IscX is a small Fe-S cluster assembly protein, here from Planctomycetota. The site approached by the nanobody in this study was strongly acidic, with a few exposed hydrophobic side chains among its helices and loops.

Target sequence: MGQDETFGWLDVELIGELLAQRHPTIDPLRVRFTQLRGLVEGLAGFVPDPEHPVNEKILETIQANWIEAKSDLRGGDEDDDGEE

Starting nanobody: QVQLVESGGGLVQAGGSLRLSCAASGRASYLSTSGWFRQAPGKEREFVAAIRLKDGSTYYADSVKGRFTISRDNAKNTVYLQMNSLKPEDTAVYYCAASYRRIRRVSDPGKYSYWGQGTQVTVSS

Backbone model:
């Protein structure tokens, strides 16, 4: 097997993108942090690092990235050429 | 975490060609968009080219269309910029950039999360 890439709680931008892809119908603003933690822990490739435990600031950052990633995915579908 | 390292810069005469490489390490296989920006002394950073890493779609600034080609090798996590018909106006530090996001406006440097240190390209007349 080639390298199996894993990620943890500090990979907040990647997590936001993966949540947007995996849960397109979930509104990130309606997800409580306990639910958000569970959704992240369910992502394929997620492996928590005991030396970097999750906290509220990490979850807030993930939520913000998830919101932005959803916006980028919807916009990108309509403007494949990108703007210059 | 992703690290980007540019290479291939140098001095070239006008009309010549140069190929830049951007090697990504770390969690690079998740990257979705990569691009090149450049900055000449005393000027703002300017978009050059971008590529969507999953489907290979490419985008270019008007000033480089027909002369520059962006490409990828996903197995090596490397993006290339082939620069032909170089002009003195192309003189700049060239920066590789990347993001996990499928960026709507690929020319917006604020949408890219990871940046290399840059490589100097100098085109003499």
């Amino acid at each position: 097997m080639g390298q199996d890439e894993t990620f943890g709680w500090l990979d907040v931008e990647l997590i936001g993108e993966l949540l947007a892809q995996r849960h397109p119908t979930i509104d990130p603003l309606r997800v409580r942090f306990t639910q958000l933690r569970g959704l992240v822990e369910g992502l394929a490739g997620f492996v928590p690092d005991p030396e970097h435990p999750v906290n509220e600031k990490i979850l807030e950052t993930i939520q913000a990235n998830w919101i932005e990633a959803k916006s980028d995915l919807r916009g990108g579908d309509e403007d494949d050429d990108g703007e210059e | 975490q992703v690290q980007l390292v540019e290479s291939g810069g140098g001095l070239v005469q006008a009309g010549g060609s140069l190929r830049l490489s951007c090697a990504a390490s770390g969690r690079a296989s998740y990257l979705s968009t990569s691009g090149w920006f450049r900055q000449a002394p005393g000027k703002e950073r300017e978009f050059v080219a971008a590529i969507r890493l999953k489907d290979g779609s490419t985008y270019y600034a008007d000033s480089v269309k027909g002369r520059f080609t962006i490409s990828r090798d996903n197995a090596k996590n490397t993006v290339y910029l082939q620069m032909n018909s170089l002009k003195p106006e192309d003189t700049a530090v060239y920066y590789c950039a990347a993001s996990y996001r499928r960026i709507r406006r690929v020319s917006d440097p604020g949408k890219y999360s990871y940046w290399g240190q840059g490589t100097q390209v100098t085109v003499s007349s």

Every statement about binding here is a prediction drawn from computed structures, with nothing measured. Residues are numbered sequentially along each chain, without an antibody numbering scheme.

At the outset, CDR1 residues R27, S29 and Y30 met the target's N-terminal region. In CDR3, Y100 lay against target E13 and L14, and R101 paired with E68, while Y59 of CDR2 rested on the acidic tail. Each step mutated the parent, the best design so far. Below, mutations belong to the nanobody and their contact partners to the target.

Given R102Q, the variant was expected to equal the parent in binding. The CDR3 arginine had only grazed E17, D72 and G76. Glutamine settled against L73 as the pose shifted, and nanobody Y59 lost D81. The charge apparently contributed little in this arrangement, and the parent stayed.

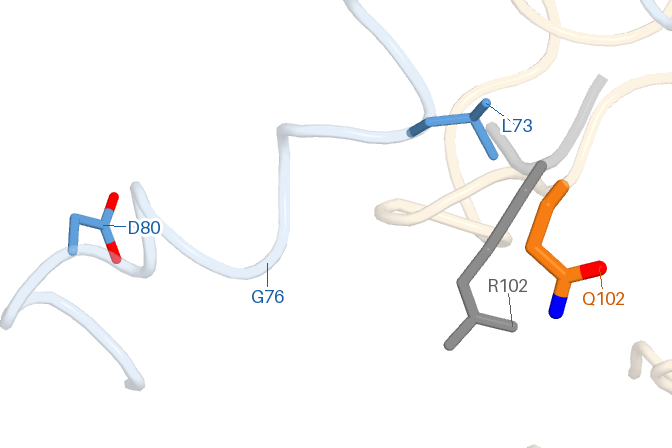
R102Q near target L73, G76 and D80, with the old side chain gray, the new one orange and target residues blue. These views use one predicted model apiece and draw its polar contacts as dashes; the text follows the consensus of the predictions, so the two can differ.

With Y30L+R105D, binding was likely to be comparable. Leucine kept the tyrosine's contact with L14 but gave up F7 and E5, including a backbone hydrogen bond. Neither residue at CDR3 position 105 engaged the target steadily. New bonds from nanobody S99 and R101 to E13 may have offset the losses. Neither mutation was kept.

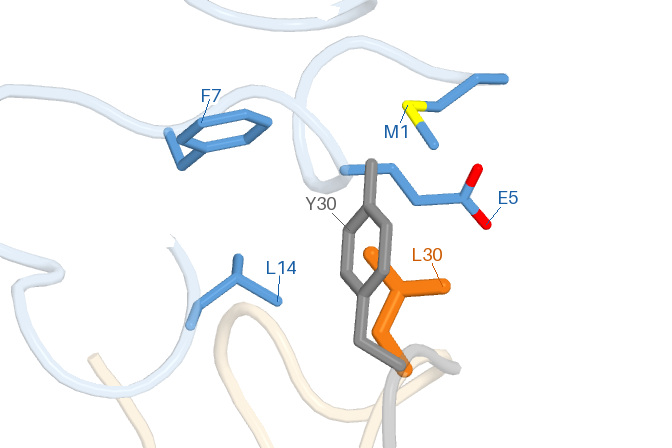
Y30L beside target E5, F7 and L14.

The R101Y+S107G variant's predicted grip was looser than the parent's. R101 had supplied a hydrogen bond to N65 and a salt bridge to E68, whereas S107, also in CDR3, merely brushed E83. No reliable pose emerged. Loss of the charge pair was a plausible cause, though the mutations were not separated.

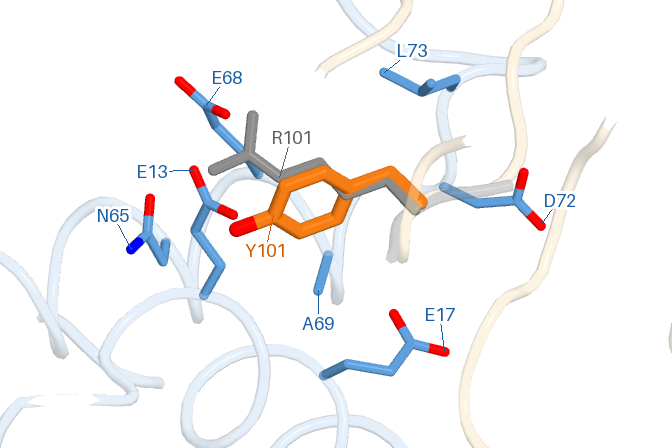
R101Y among target E17, N65, E68 and D72.

Y100F+R102V was predicted to be binding-neutral. Phenylalanine held L14 but no longer lay against E13, and valine found L73, as glutamine had. The tyrosine hydroxyl therefore seemed dispensable, but the parent was unchanged.

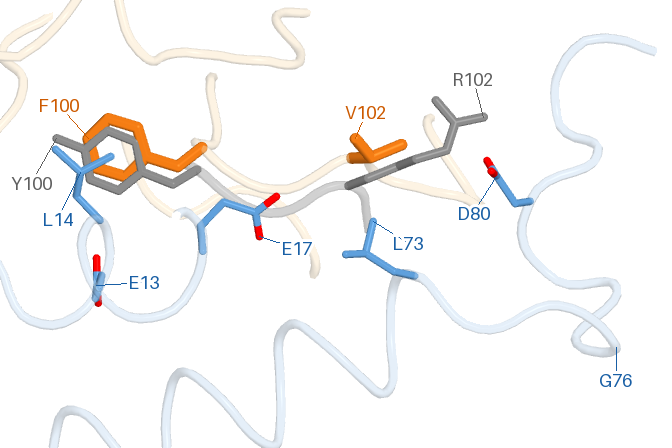
Y100F+R102V with target E13, L14, E17 and L73.

Given Y30G+Y114A, the variant was expected to fall short of the parent. Glycine removed the ring that covered E5, F7 and L14, while alanine replaced a CDR3 tyrosine that hardly reached E13. The complex could not be modelled with confidence, leaving each mutation's share unresolved.

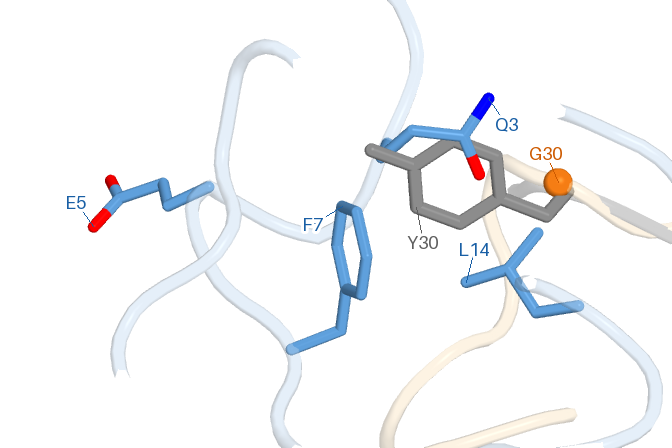
Y30G beside target E5, F7 and L14.

With Y100I alone, binding was likely to be poorer. Tyrosine had lain against E13 and L14, and the isoleucine variant yielded no dependable pose. Since phenylalanine had been tolerated, the position appeared to need a flat ring more than hydrophobicity alone.

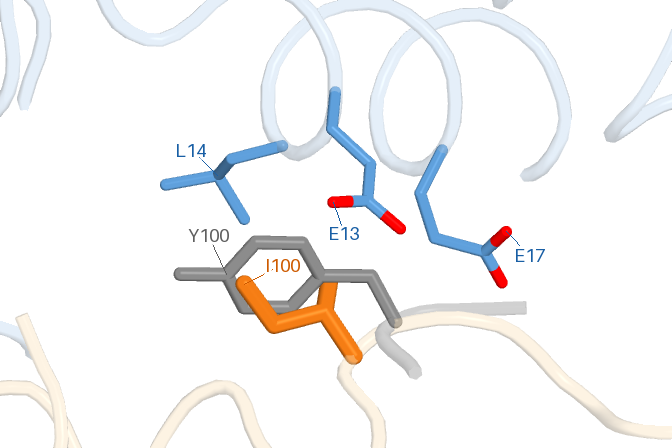
Y100I near target E13, L14 and E17.

The I103L variant's modelled grip was tighter than before. This CDR3 isoleucine had no steady partner, and leucine only skimmed D72, but the pose shifted. Nanobody R52 gained a salt bridge and Y59 a hydrogen bond to D77, and R102 reached L73, while S29 lost its bond to E5. Moving the side-chain branch away from the backbone may have let the loop settle differently. The variant became the parent.

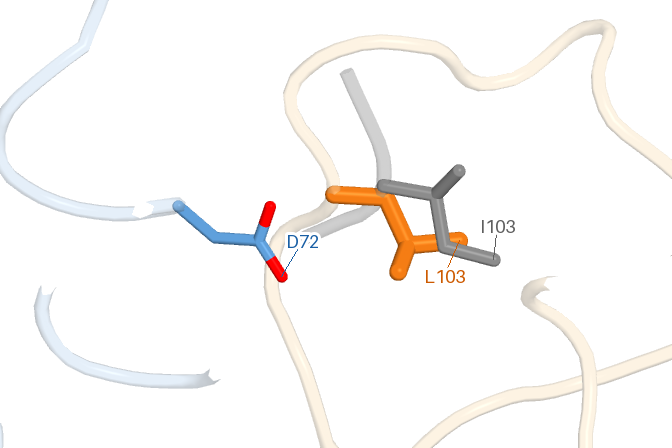
I103L next to target D72.

T58Y+Y59H was predicted to help binding greatly. In CDR2, T58 had made no lasting contact, whereas tyrosine lay along D81, G82 and E83 and formed backbone-to-backbone hydrogen bonds with D81 and G82. Histidine kept the old contact with D79 and exchanged a hydrogen bond to D77 for one to D81. Nanobody I51 and R52 also gained contacts with the tail, although R104 lost its bonds to S71. Together the mutations seemed to secure the tail as an extended strand, and both were carried forward.

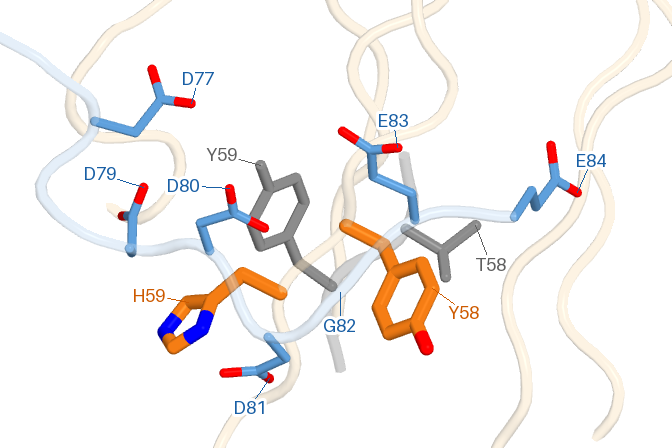
T58Y+Y59H along target D77, D79, D81, G82 and E83.

Given R27K+Y100F, the variant was expected to surpass the parent. Lysine retained F7 and the hydrogen bond to the T6 backbone, and lay against D4 and D11, though without arginine's salt bridge to D11. Phenylalanine again kept L14 and released E13. The earlier neutral result with Y100F hinted at a role for lysine, but that had been a different background with a different accompanying mutation. Both entered the parent.

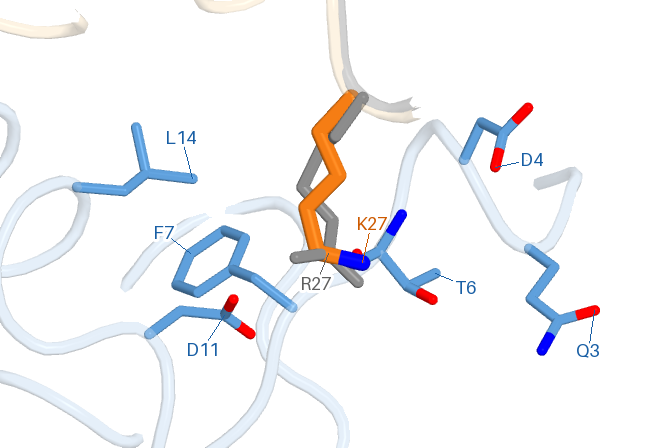
R27K beside target D4, T6, F7 and D11.

With L103V, binding was likely to be much poorer. Leucine had lightly touched D72 and D77, and valine only D77. Its neighbors suffered more, as R102 lost a backbone hydrogen bond to E17 and R104 lost contact with D77. Valine, like the original isoleucine, branches at the beta carbon, which supported the inference that this position acted through loop shape.

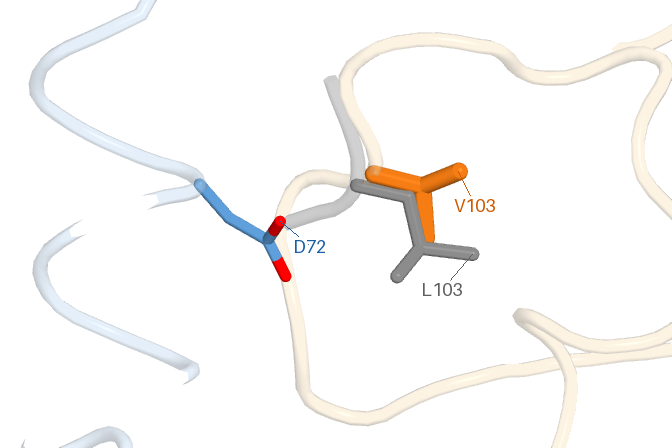
L103V next to target D72.

The R105Y+S113A variant's computed grip was looser than the parent's. R105 had by now acquired a salt bridge to E78, and tyrosine preserved the contact without the charge. Alanine removed the hydrogen bond from CDR3 residue S113 to E13, and nanobody S107 lost a backbone bond to D79. Either mutation could have been costly on so acidic a surface.

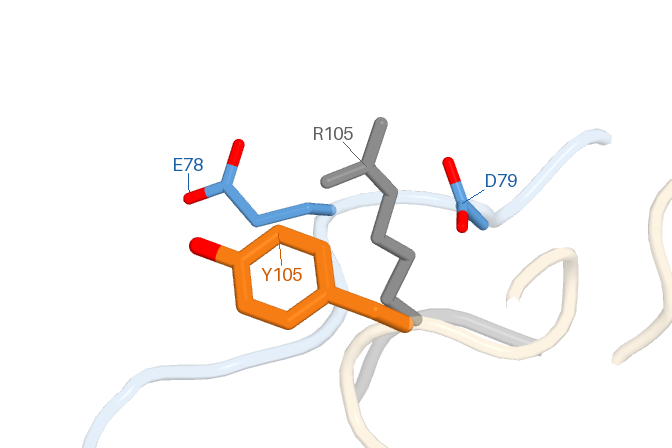
R105Y beside target E78 and D79.

R104T was predicted to hinder binding severely. This CDR3 arginine had stretched along D72 and G75 through E78, with a salt bridge to E78 and backbone bonds to E78 and D79. Threonine kept only G76, D77 and the backbone bond to E78. Nanobody S107 also let go of D79, and R101 of its bridge to D72. The arginine's length and charge probably anchored the start of the tail and supported the surrounding contacts.

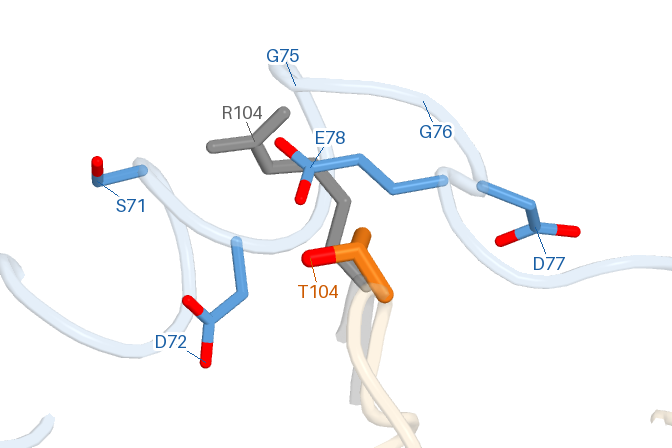
R104T with target D72, G75, G76, D77 and E78.

Given H59F+R101K, the variant was expected to fall far short of the parent. Phenylalanine, unable to reproduce histidine's hydrogen bond to D81, moved from D79 and D81 to D80, and nanobody I51 and G56 released E84. Lysine kept the salt bridge to E68 but lost the one to D72, which arginine's broader guanidinium group had reached as well. Both regions lost contacts, so neither mutation could be singled out.

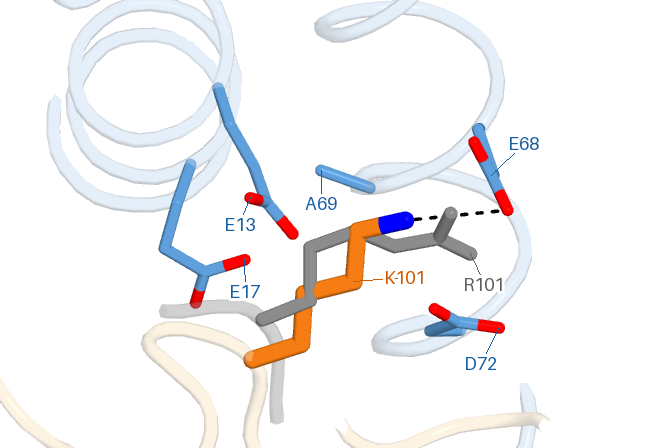
R101K among target E17, E68 and D72.

With F100I, binding was likely to be much poorer. Isoleucine retained L14 and even added E17, while nanobody R105 lost some contact with E78. These changes hardly explained so large a drop, but the result echoed Y100I and again suggested a preference for an aromatic ring.

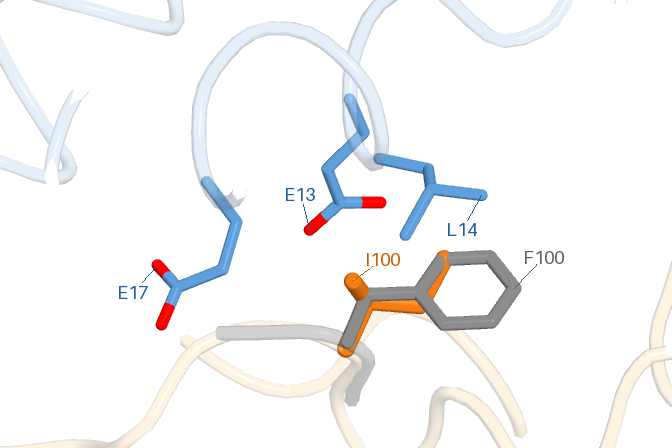
F100I near target E13, L14 and E17.

The Y30E+V106M variant's predicted grip was looser than before. Glutamate still touched L14, but abandoned F7 and put a negative charge near E5, whose backbone the tyrosine had bonded. Methionine in CDR3 preserved valine's packing and backbone bond with D79. Position 30 was thus the likelier source of the loss.

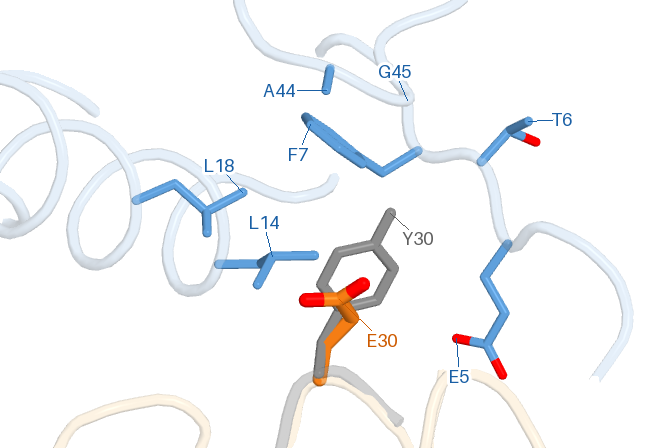
Y30E beside target E5, F7 and L14.

Y30I+R104I was predicted to hinder binding greatly. The pair removed both the tyrosine over E5, F7 and L14 and the arginine running from D72 to E78, and no trustworthy pose remained. The result agreed with R104T, without showing how much each isoleucine cost.

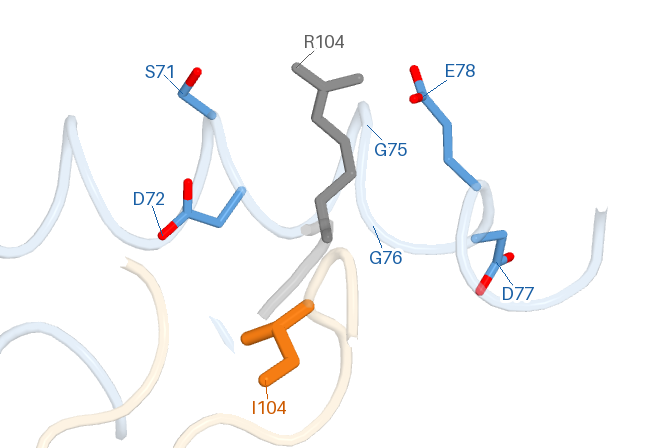
R104I with target D72, G75, D77 and E78.

Given Y30Q+R102H, the variant was expected to bind less well than the parent. Of tyrosine's partners, glutamine kept only L14. Histidine preserved L73 and the backbone bond to E17, but reduced the salt bridge that R102 now made with D77 to a hydrogen bond. Nanobody D55 also came close to the like charge of D77. Either mutation might have contributed.

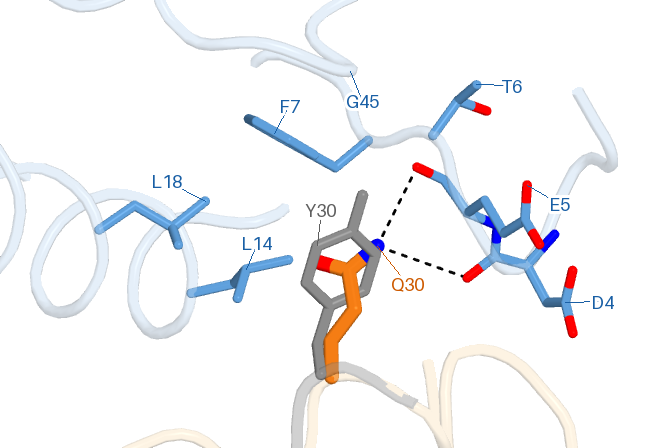
Y30Q beside target E5, F7 and L14.

With G56R+R102N, binding was likely to be much poorer. In CDR2, glycine's backbone had bonded to that of E84, whereas arginine found no stable partner. Asparagine gave up L73 and D77 and only grazed E17 and D72. Nanobody R52 lost D77 too, and I51 lost E84. Adding a positive charge did not rescue a variant whose hold on the tail had loosened.

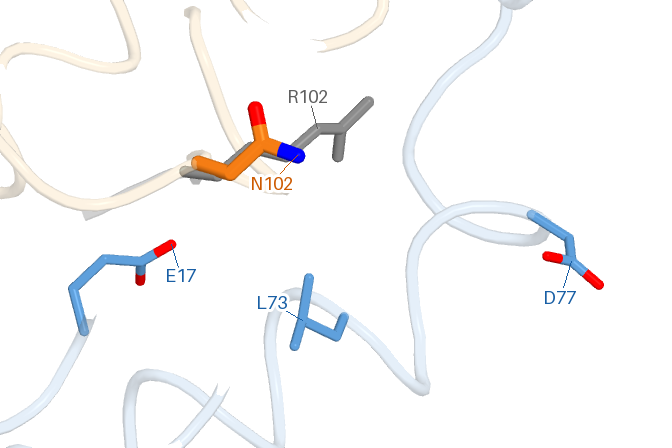
R102N near target E17, L73 and D77.

The Y30G variant's modelled grip was looser than the parent's. Glycine scarcely reached E5 and L14, and lost both F7 and the hydrogen bond to the E5 backbone. Nanobody K27 traded its bond to T6 for a salt bridge to D11. This isolated mutation suggested that the tyrosine side chain mattered, although leucine had been tolerated in an early pair.

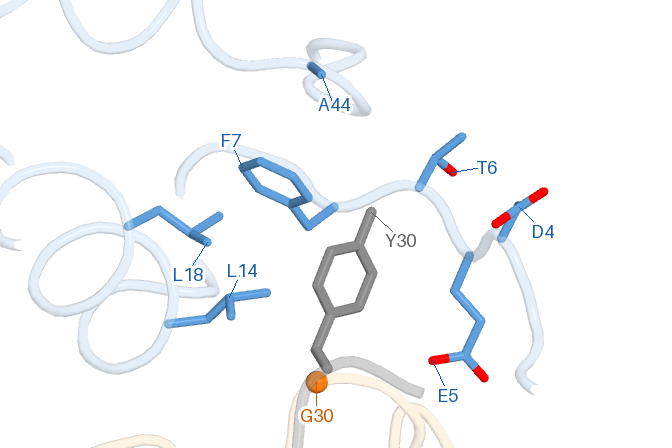
Y30G with target E5, T6, F7 and L14.

The best design overall carried R27K+T58Y+Y59H+Y100F+I103L. It was predicted to bind far better than the starting nanobody, with a confidently modelled interface.

Final nanobody: QVQLVESGGGLVQAGGSLRLSCAASGKASYLSTSGWFRQAPGKEREFVAAIRLKDGSYHYADSVKGRFTISRDNAKNTVYLQMNSLKPEDTAVYYCAASFRRLRRVSDPGKYSYWGQGTQVTVSS

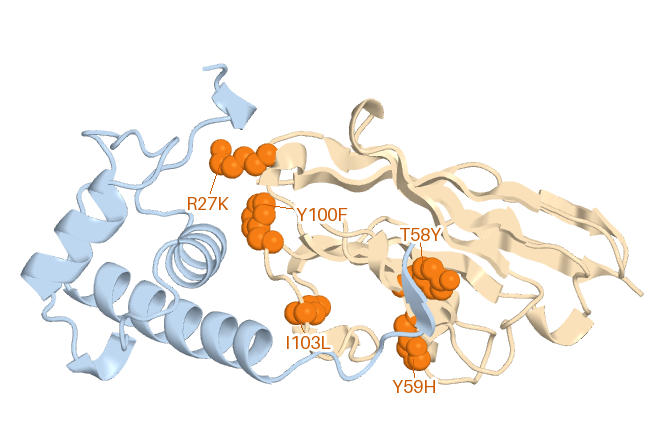
The final complex, with the target pale blue, the nanobody pale orange and side chains that differ from the start shown as orange spheres.

The predictions favored a binder that covered the target's hydrophobic patch while holding its acidic tail. At the patch, they favored tyrosine at nanobody position 30 over F7 and L14, an aromatic ring at 100 against L14, and K27 alongside. Across the acidic surface they favored arginines, most clearly R104 along D72 to E78, supported by R101 at E68 and D72, R52 and R102 at D77, and R105 at E78. Toward the end of the tail, they favored Y58 and H59 together for backbone pairing and hydrogen bonding around D81, with G56 retained beside E84.

The models disfavored beta-branched residues at 100, 103 and 104, even though leucine at 103 hardly touched the target. They also disfavored glycine at 30 and, less certainly, an acidic residue there. Once the tail was engaged, every variant that replaced one of the CDR3 arginines was predicted to bind worse, including at positions where replacement had earlier seemed harmless.